# Reading a nanobody interface against a BrnT toxin

The target is a bacterial BrnT family toxin, and the binder is a nanobody.

Target sequence: MNFDWDESKNSINRDKHGVSFEDAQEAFFDPHRLIRADTLHSNTEPRFFCYGMVADRVLTVRFNLHDGSIRIFGAAWWWKGAWEYENR

Starting nanobody: EVQLVESGGGLVQPGGSLRLSCAASGRTDSIYAMGWFRQAPGKGRELVASIIWSNGRTYYPDSVEGRFTISRDNAKRMVYLQMNSLRAEDTAVYYCAAITILGTFRNADYWGQGTQVTVSS

Folding the sequences together gives this model.
């Protein structure tokens, strides 16, 4: 299983949220991670959230699956994701 | 569909060692991660080791850290659990589990039947 992303989106995400998609991969390796479907934005293609521990904080990672790869298109320290993770 | 079969359980004295094996078959290309759980009588199941299939990254809870080692052989589609310095508290049925990229170990997609490990003097 490989990760990919648009590098321009990665750069924007780092500037806006202080986290790179390289670092966001770590959320997937958390054995306690949670995966949730994004039902509001999955009409044309399935989108998902991963809530996982990165650097002692819960990171929310937005991704879809494309050609057997995990495509990351957003990552942020979203308080609702931390709540979901802790109240799992 | 993925099938998981454990082996290697048995009776061992405290301080002893056992090596568990888990053979995966079927659509194993969908496996993202594998792990070992244990369940003692009257208790809930507990994750004791996990490994990410693609990069070999491992996790252990404190209760087994330094004593248990998970490993994989991707070519043979095997996962192993080396258990050293066994204690009576390690007595349990041990289960192999696998998740796909969208799965979690809390609700793993695939489970084996389990193998009994008994640590008794």
């Amino acid at each position: 299983m490989n990760f990919d992303w648009d590098e321009s989106k990665n750069s924007i995400n780092r500037d806006k949220h202080g986290v790179s998609f390289e670092d966001a991969q770590e959320a997937f390796f958390d054995p306690h991670r949670l995966i949730r479907a994004d039902t509001l934005h999955s009409n044309t293609e399935p989108r998902f959230f991963c809530y996982g521990m990165v650097a002692d904080r819960v990171l929310t990672v937005r991704f879809n699956l494309h050609d057997g790869s995990i495509r990351i298109f957003g990552a942020a320290w979203w308080w609702k994701g931390a709540w979901e993770y802790e109240n799992r | 569909e993925v099938q998981l079969v454990e082996s290697g359980g048995g009776l061992v004295q405290p301080g002893g060692s056992l090596r568990l094996s888990c053979a995966a078959s079927g659509r194993t290309d969908s496996i993202y991660a594998m792990g070992w759980f244990r369940q003692a009588p009257g208790k809930g199941r507990e994750l004791v080791a996990s490994i990410i299939w693609s990069n070999g990254r491992t996790y252990y809870p404190d209760s087994v850290e330094g004593r248990f080692t998970i490993s994989r052989d991707n070519a043979k589609r095997m996962v192993y659990l080396q258990m050293n310095s066994l204690r009576a508290e390690d007595t349990a049925v041990y289960y192999c589990a696998a998740i796909t990229i969208l799965g979690t170990f809390r609700n793993a997609d695939y489970w084996g039947q389990g193998t009994q490990v008994t640590v008794s003097s």

In the starting design, CDR3 sets I101 and L102 against a hydrophobic patch formed by target M1, F48, F63, L65 and I70, while its backbone hydrogen-bonds to target R33. Binder Y32 in CDR1 and I52, R57 and Y59 in CDR2 meet the target between E26 and R33. Binder R106 lies against the like-charged target R88.

Every structure and outcome here comes from computation, not measurement. Residues are numbered sequentially along each chain, not by an antibody scheme. Each variant is compared with the baseline, the best design up to that point, and all swaps are in the nanobody.

## T104S

T104 in CDR3 only grazes target R33, L34 and I35. What does removing its methyl group do?

Result: The swap is predicted to strengthen binding and joins the baseline. S104 brushes only R33. The contacts offer no clear explanation, though a smaller residue may let the loop settle more easily.

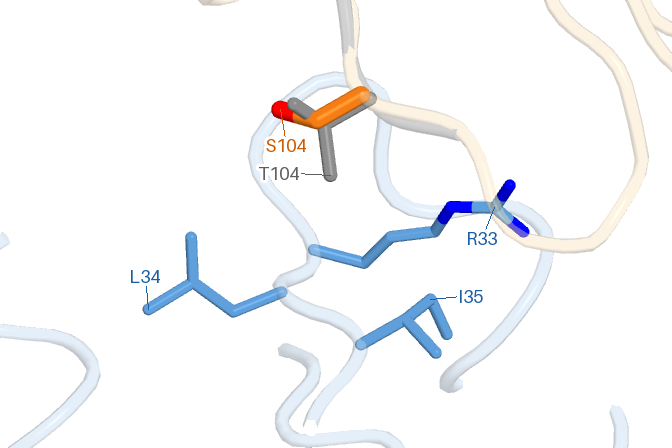
T104S near target R33, L34 and I35, with the old side chain gray, the new one orange and target residues blue. Dashes in these pictures mark polar contacts in a single prediction; the text goes by what most predictions agree on, which may be fewer bonds.

## R57A

R57 in CDR2 forms a salt bridge with target E26 and rests on F29. How does alanine compare?

Result: Predicted binding weakens sharply, and R57 stays. The variant has no reliable pose, probably because a methyl group can replace neither the charge pair nor the long packing surface.

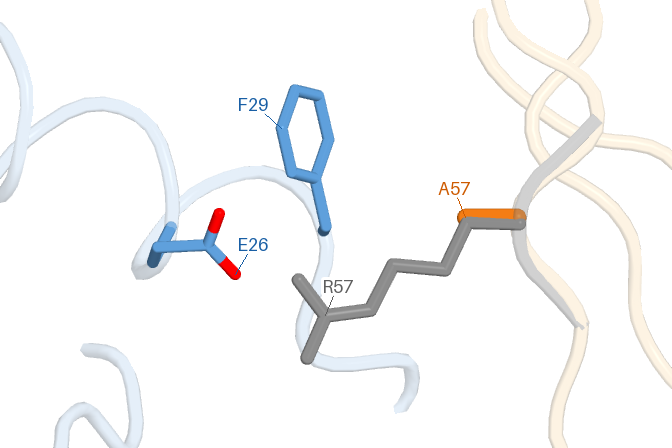
R57A overlaid on the baseline's pose, with target E26 and F29.

## Y32F

Y32 in CDR1 lies against target R33 and hydrogen-bonds to the backbone of F28. What happens without its hydroxyl?

Result: This swap is predicted to boost binding greatly and is carried forward. F32 packs against target F28, F29 and R33. Binder F105 gains contact with target R33, while binder Y59 loses its hydrogen bond to target H32. A nonpolar ring seems to suit these aromatic neighbors better.

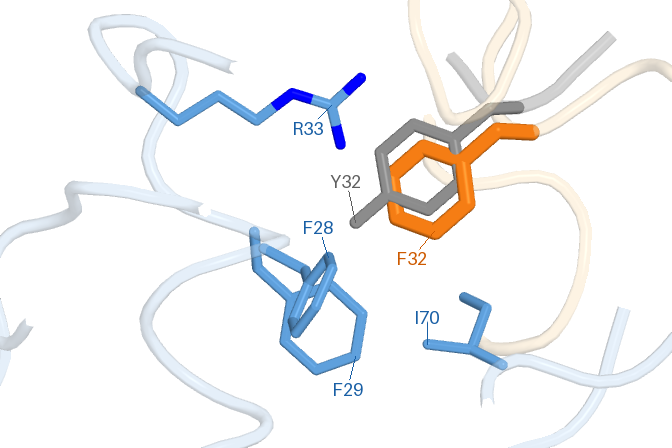
Y32F among target F28, F29, R33 and I70.

## N55G

N55 in CDR2 makes only glancing contact with target F29. How does glycine fare here?

Result: The swap is predicted to weaken binding and is dropped. G55 has no lasting target contact, and its flexibility may loosen the loop.

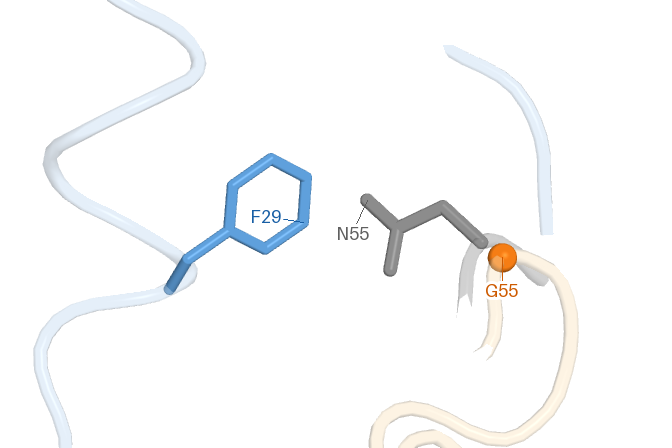
N55G beside target F29.

## G103K

G103 in CDR3 hydrogen-bonds to target R33 through its backbone. What does adding a lysine side chain do?

Result: Predicted binding falls steeply, so glycine remains. No dependable pose emerges. A long, charged side chain may not fit where the backbone runs so close to the target.

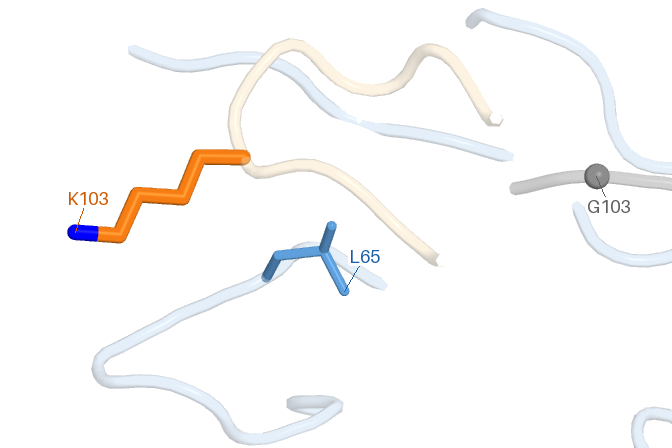
G103K overlaid on the baseline's pose, with target L65.

## I52R

I52 in CDR2 sits against target F29. How does the longer, charged arginine compare?

Result: It is predicted to diminish binding greatly, and I52 is kept. R52 still touches F29, and both it and binder F32 now reach target F3. The added contacts probably cannot repay the cost of putting charge on a hydrophobic surface.

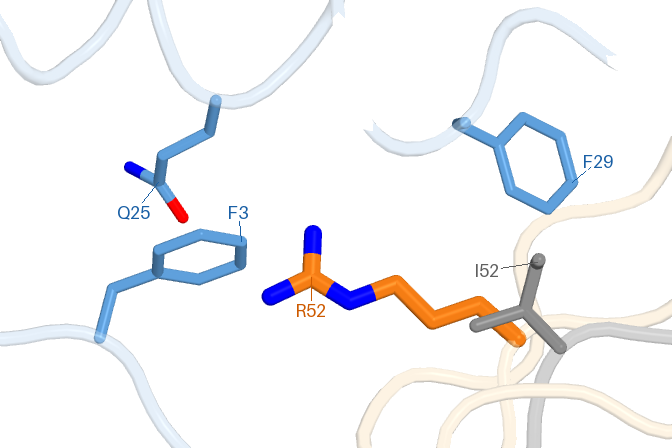
I52R with target F3, Q25 and F29.

## N55D

Binder N55 lightly touches target F29. What follows if its amide becomes a carboxylate?

Result: The variant is predicted to weaken binding and is set aside. D55 still grazes F29, but binder I101 loses a baseline contact with target F28. Negative charge may be unwelcome beside the F29 ring.

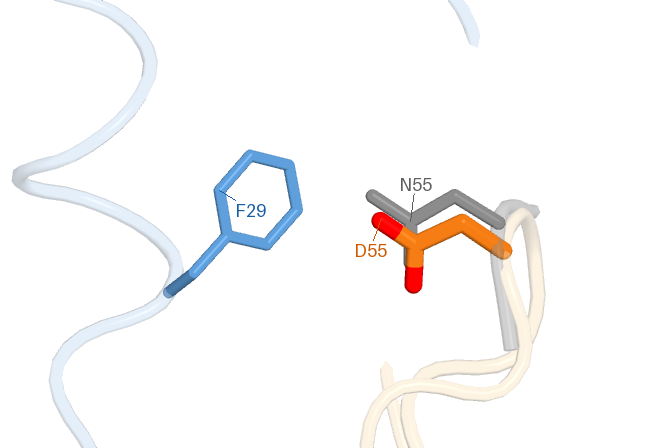
N55D next to target F29.

## I101Y

I101 in CDR3 contacts target M1, F28, L65 and I70, and its backbone hydrogen-bonds to R33. What does tyrosine do in this spot?

Result: A large loss of binding is predicted, leaving the baseline unchanged. The pose shifts, and Y101 keeps only the M1 contact and the backbone bond. Its ring is probably too bulky for the site.

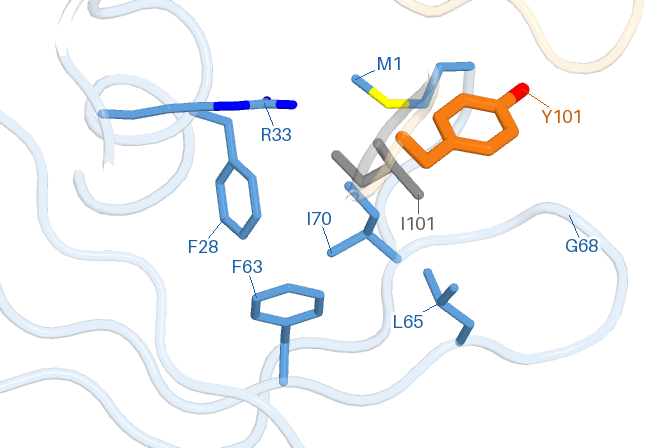
I101Y amid target M1, F28, R33, F63, L65, G68 and I70.

## F105H

F105 in CDR3 leans on target P31 and R33. How does a smaller, more polar ring perform?

Result: Histidine is predicted to weaken binding severely, so F105 stays. The complex cannot be modelled with confidence, which suggests that the hydrophobic ring helps seat CDR3.

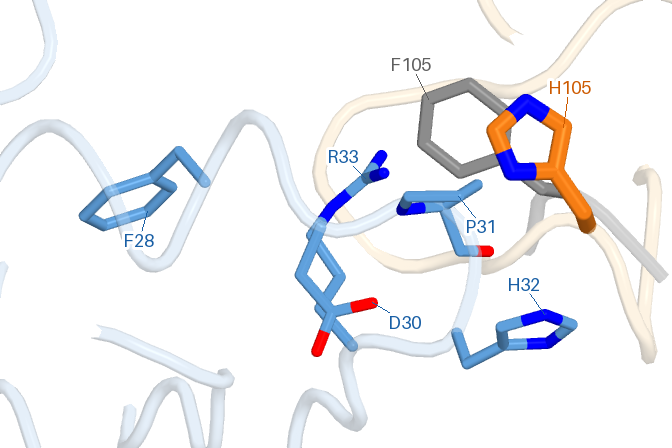
F105H with target F28, D30, P31, H32 and R33.

## L102E

L102 in CDR3 nestles among target F48, F63 and L65. What is the effect of glutamate?

Result: Predicted binding drops sharply, and the swap is discarded. There is no trustworthy pose. Burying a carboxylate here would likely mean shedding water without gaining a charged partner.

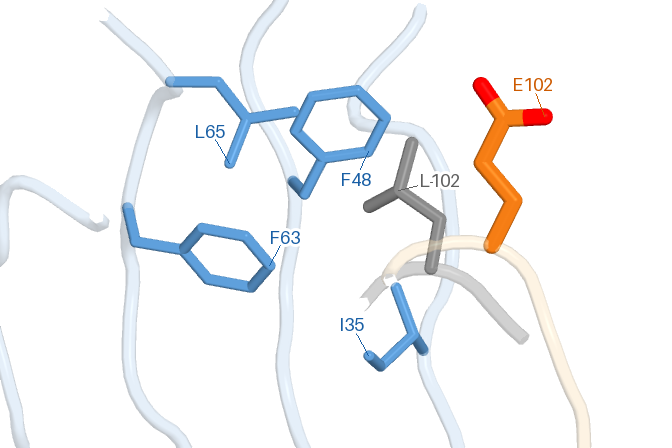
L102E with target I35, F48, F63 and L65.

## D29M and T100W

D29 in CDR1 has no consistent target contact, while T100 in CDR3 hydrogen-bonds to target R33 through its backbone. How do two larger, hydrophobic residues fare?

Result: Together they are predicted to diminish binding, and neither is kept. M29 skims target M1, and W100 retains the backbone bond. The extra bulk adds little contact, but this variant cannot show which swap is responsible.

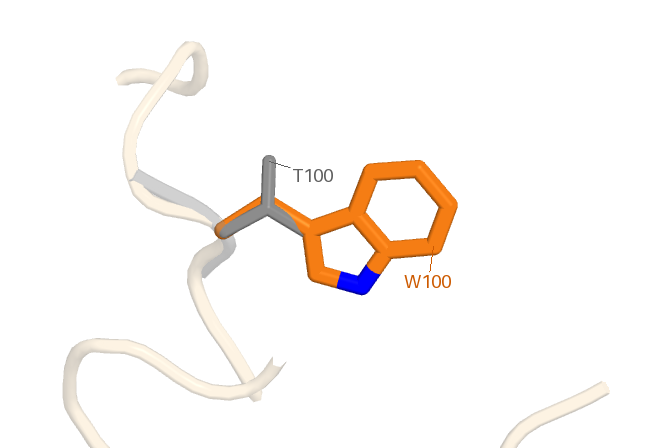
T100W, with no target residue near enough to draw.

## N55V

Binder N55 sits at the edge of target F29. What does a small hydrophobic side chain change?

Result: Predicted binding is about the same, so the baseline keeps N55. V55 packs against F29 while binder R57 stops doing so, apparently an even trade. Alongside the glycine and aspartate variants, this suggests a preference for an uncharged side chain here.

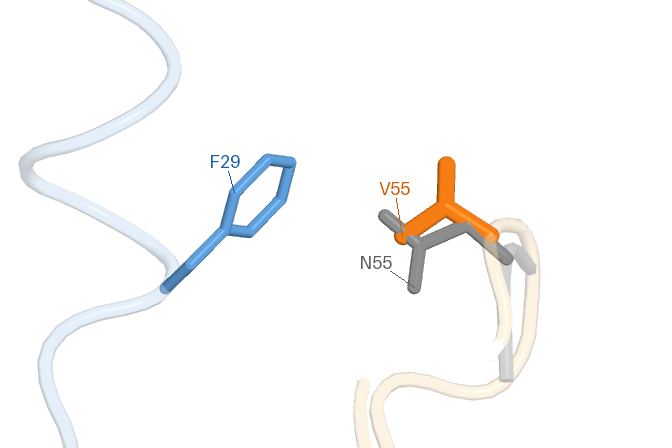
N55V alongside target F29.

## I101V and A108P

Binder I101 touches target M1, F28, L65 and I70, with a backbone bond to R33. A108, also in CDR3, makes no regular target contact. What comes of shortening one and making the other proline?

Result: The pair is predicted to strengthen binding greatly, and both swaps enter the baseline. V101 keeps all of those contacts except F28, and P108 stays off the target. Binder Y59 regains its hydrogen bond to target H32, and binder S104 and R106 bond to the backbones of target R33 and H32, respectively. Binder F105 loses contact with target R33. Valine may seat the loop better and proline may stiffen it, but their contributions cannot be separated.

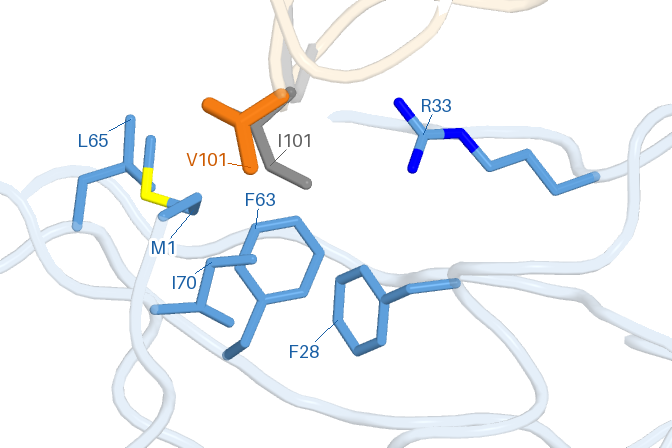
I101V with target M1, F28, R33, F63, L65 and I70.

## T100I

Binder T100 meets target R33 through a backbone hydrogen bond. What does isoleucine do in its place?

Result: The swap is predicted to weaken binding, and T100 remains. The backbone bond survives and binder F105 returns to target R33, but the three hydrogen bonds just gained by binder Y59, S104 and R106 disappear. The small, polar threonine may help shape the loop.

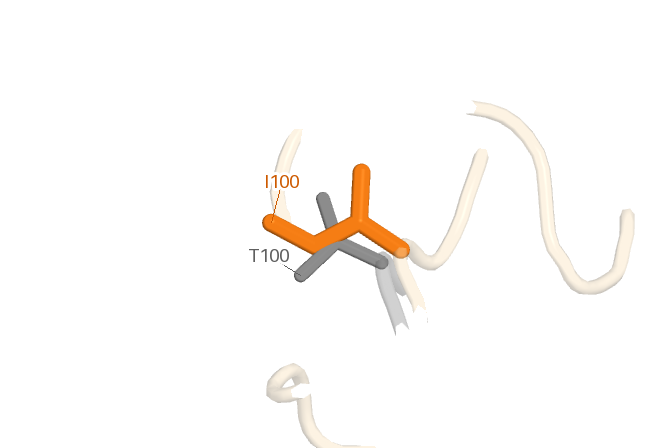
T100I, with no target residue within drawing range.

## L102M and R106T

Binder L102 packs against target F48, F63 and L65. R106 in CDR3 now hydrogen-bonds to target H32, Y85 and R88 and rests on L34. How do methionine and threonine compare?

Result: This combination is predicted to diminish binding and is not adopted. M102 keeps leucine's contacts and adds target I35, while T106 holds only a bond to R88. Losing arginine's reach is a plausible cause, though neither swap is tested alone.

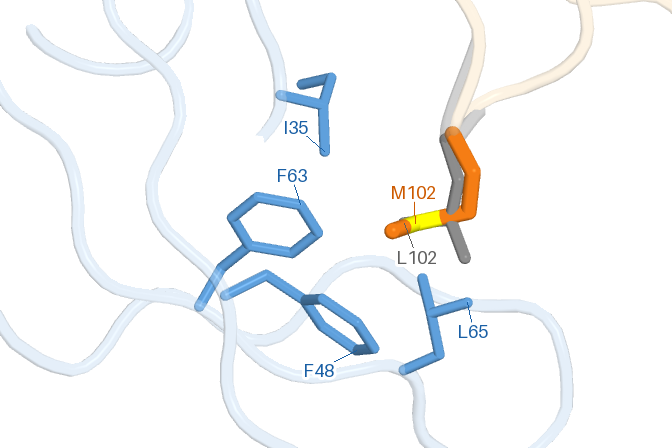
L102M with target I35, F48, F63 and L65.

## S50G

S50 in CDR2 just brushes target P31. What happens when its side chain goes?

Result: Binding is predicted to weaken greatly, so S50 stays. G50 has no steady contact with the target. Binder S104 and R106 lose their bonds to the backbones of target R33 and H32, and R106 leaves target L34 and sits near the positive charge of R88. Serine may therefore support CDR3 indirectly.

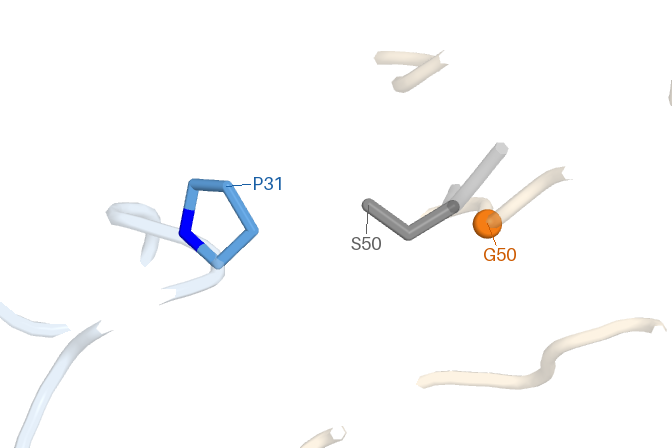
S50G near target P31.

## The resulting design

The best design carries Y32F, I101V, T104S and A108P. Its interface is modelled with confidence, and it is predicted to bind much more strongly than the starting nanobody.

Final sequence: EVQLVESGGGLVQPGGSLRLSCAASGRTDSIFAMGWFRQAPGKGRELVASIIWSNGRTYYPDSVEGRFTISRDNAKRMVYLQMNSLRAEDTAVYYCAAITVLGSFRNPDYWGQGTQVTVSS

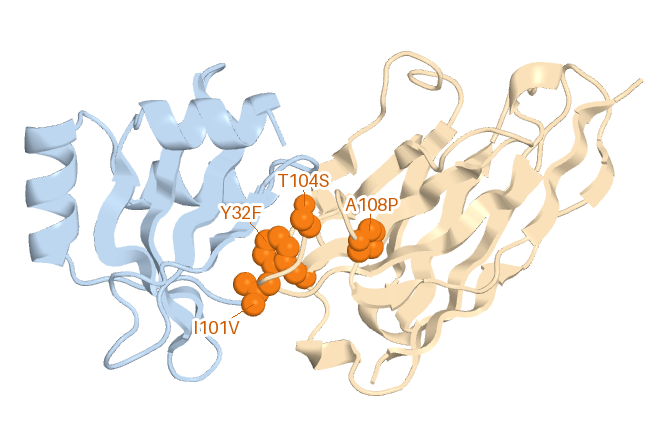
The final complex, with the target pale blue, the binder pale orange and side chains that differ from the start as orange spheres.

## What this target wants

The predictions favor compact hydrophobic side chains at binder positions 101 and 102: valine against target M1, L65 and I70, and leucine against F48, F63 and L65. Around target F28, F29 and P31, they favor binder F32, I52 and F105, with binder R57 pairing with target E26.

Polar contacts complete the modelled interface. Binder residues 100, 101, 103 and 104 hydrogen-bond to target R33, with small residues favored at 100, 103 and 104. Binder Y59 bonds to target H32, and binder R106 reaches target H32, Y85 and R88. Binder S50 is worth keeping despite its light contact, as is P108, whose support comes only from its pairing with V101.

In the binder, the predictions argue against the charged swaps tried at 52, 55, 102 and 103, a bulky ring at 101, histidine at 105, larger hydrophobic residues at 100, glycine at 50 or 55, and removing the arginine at 57.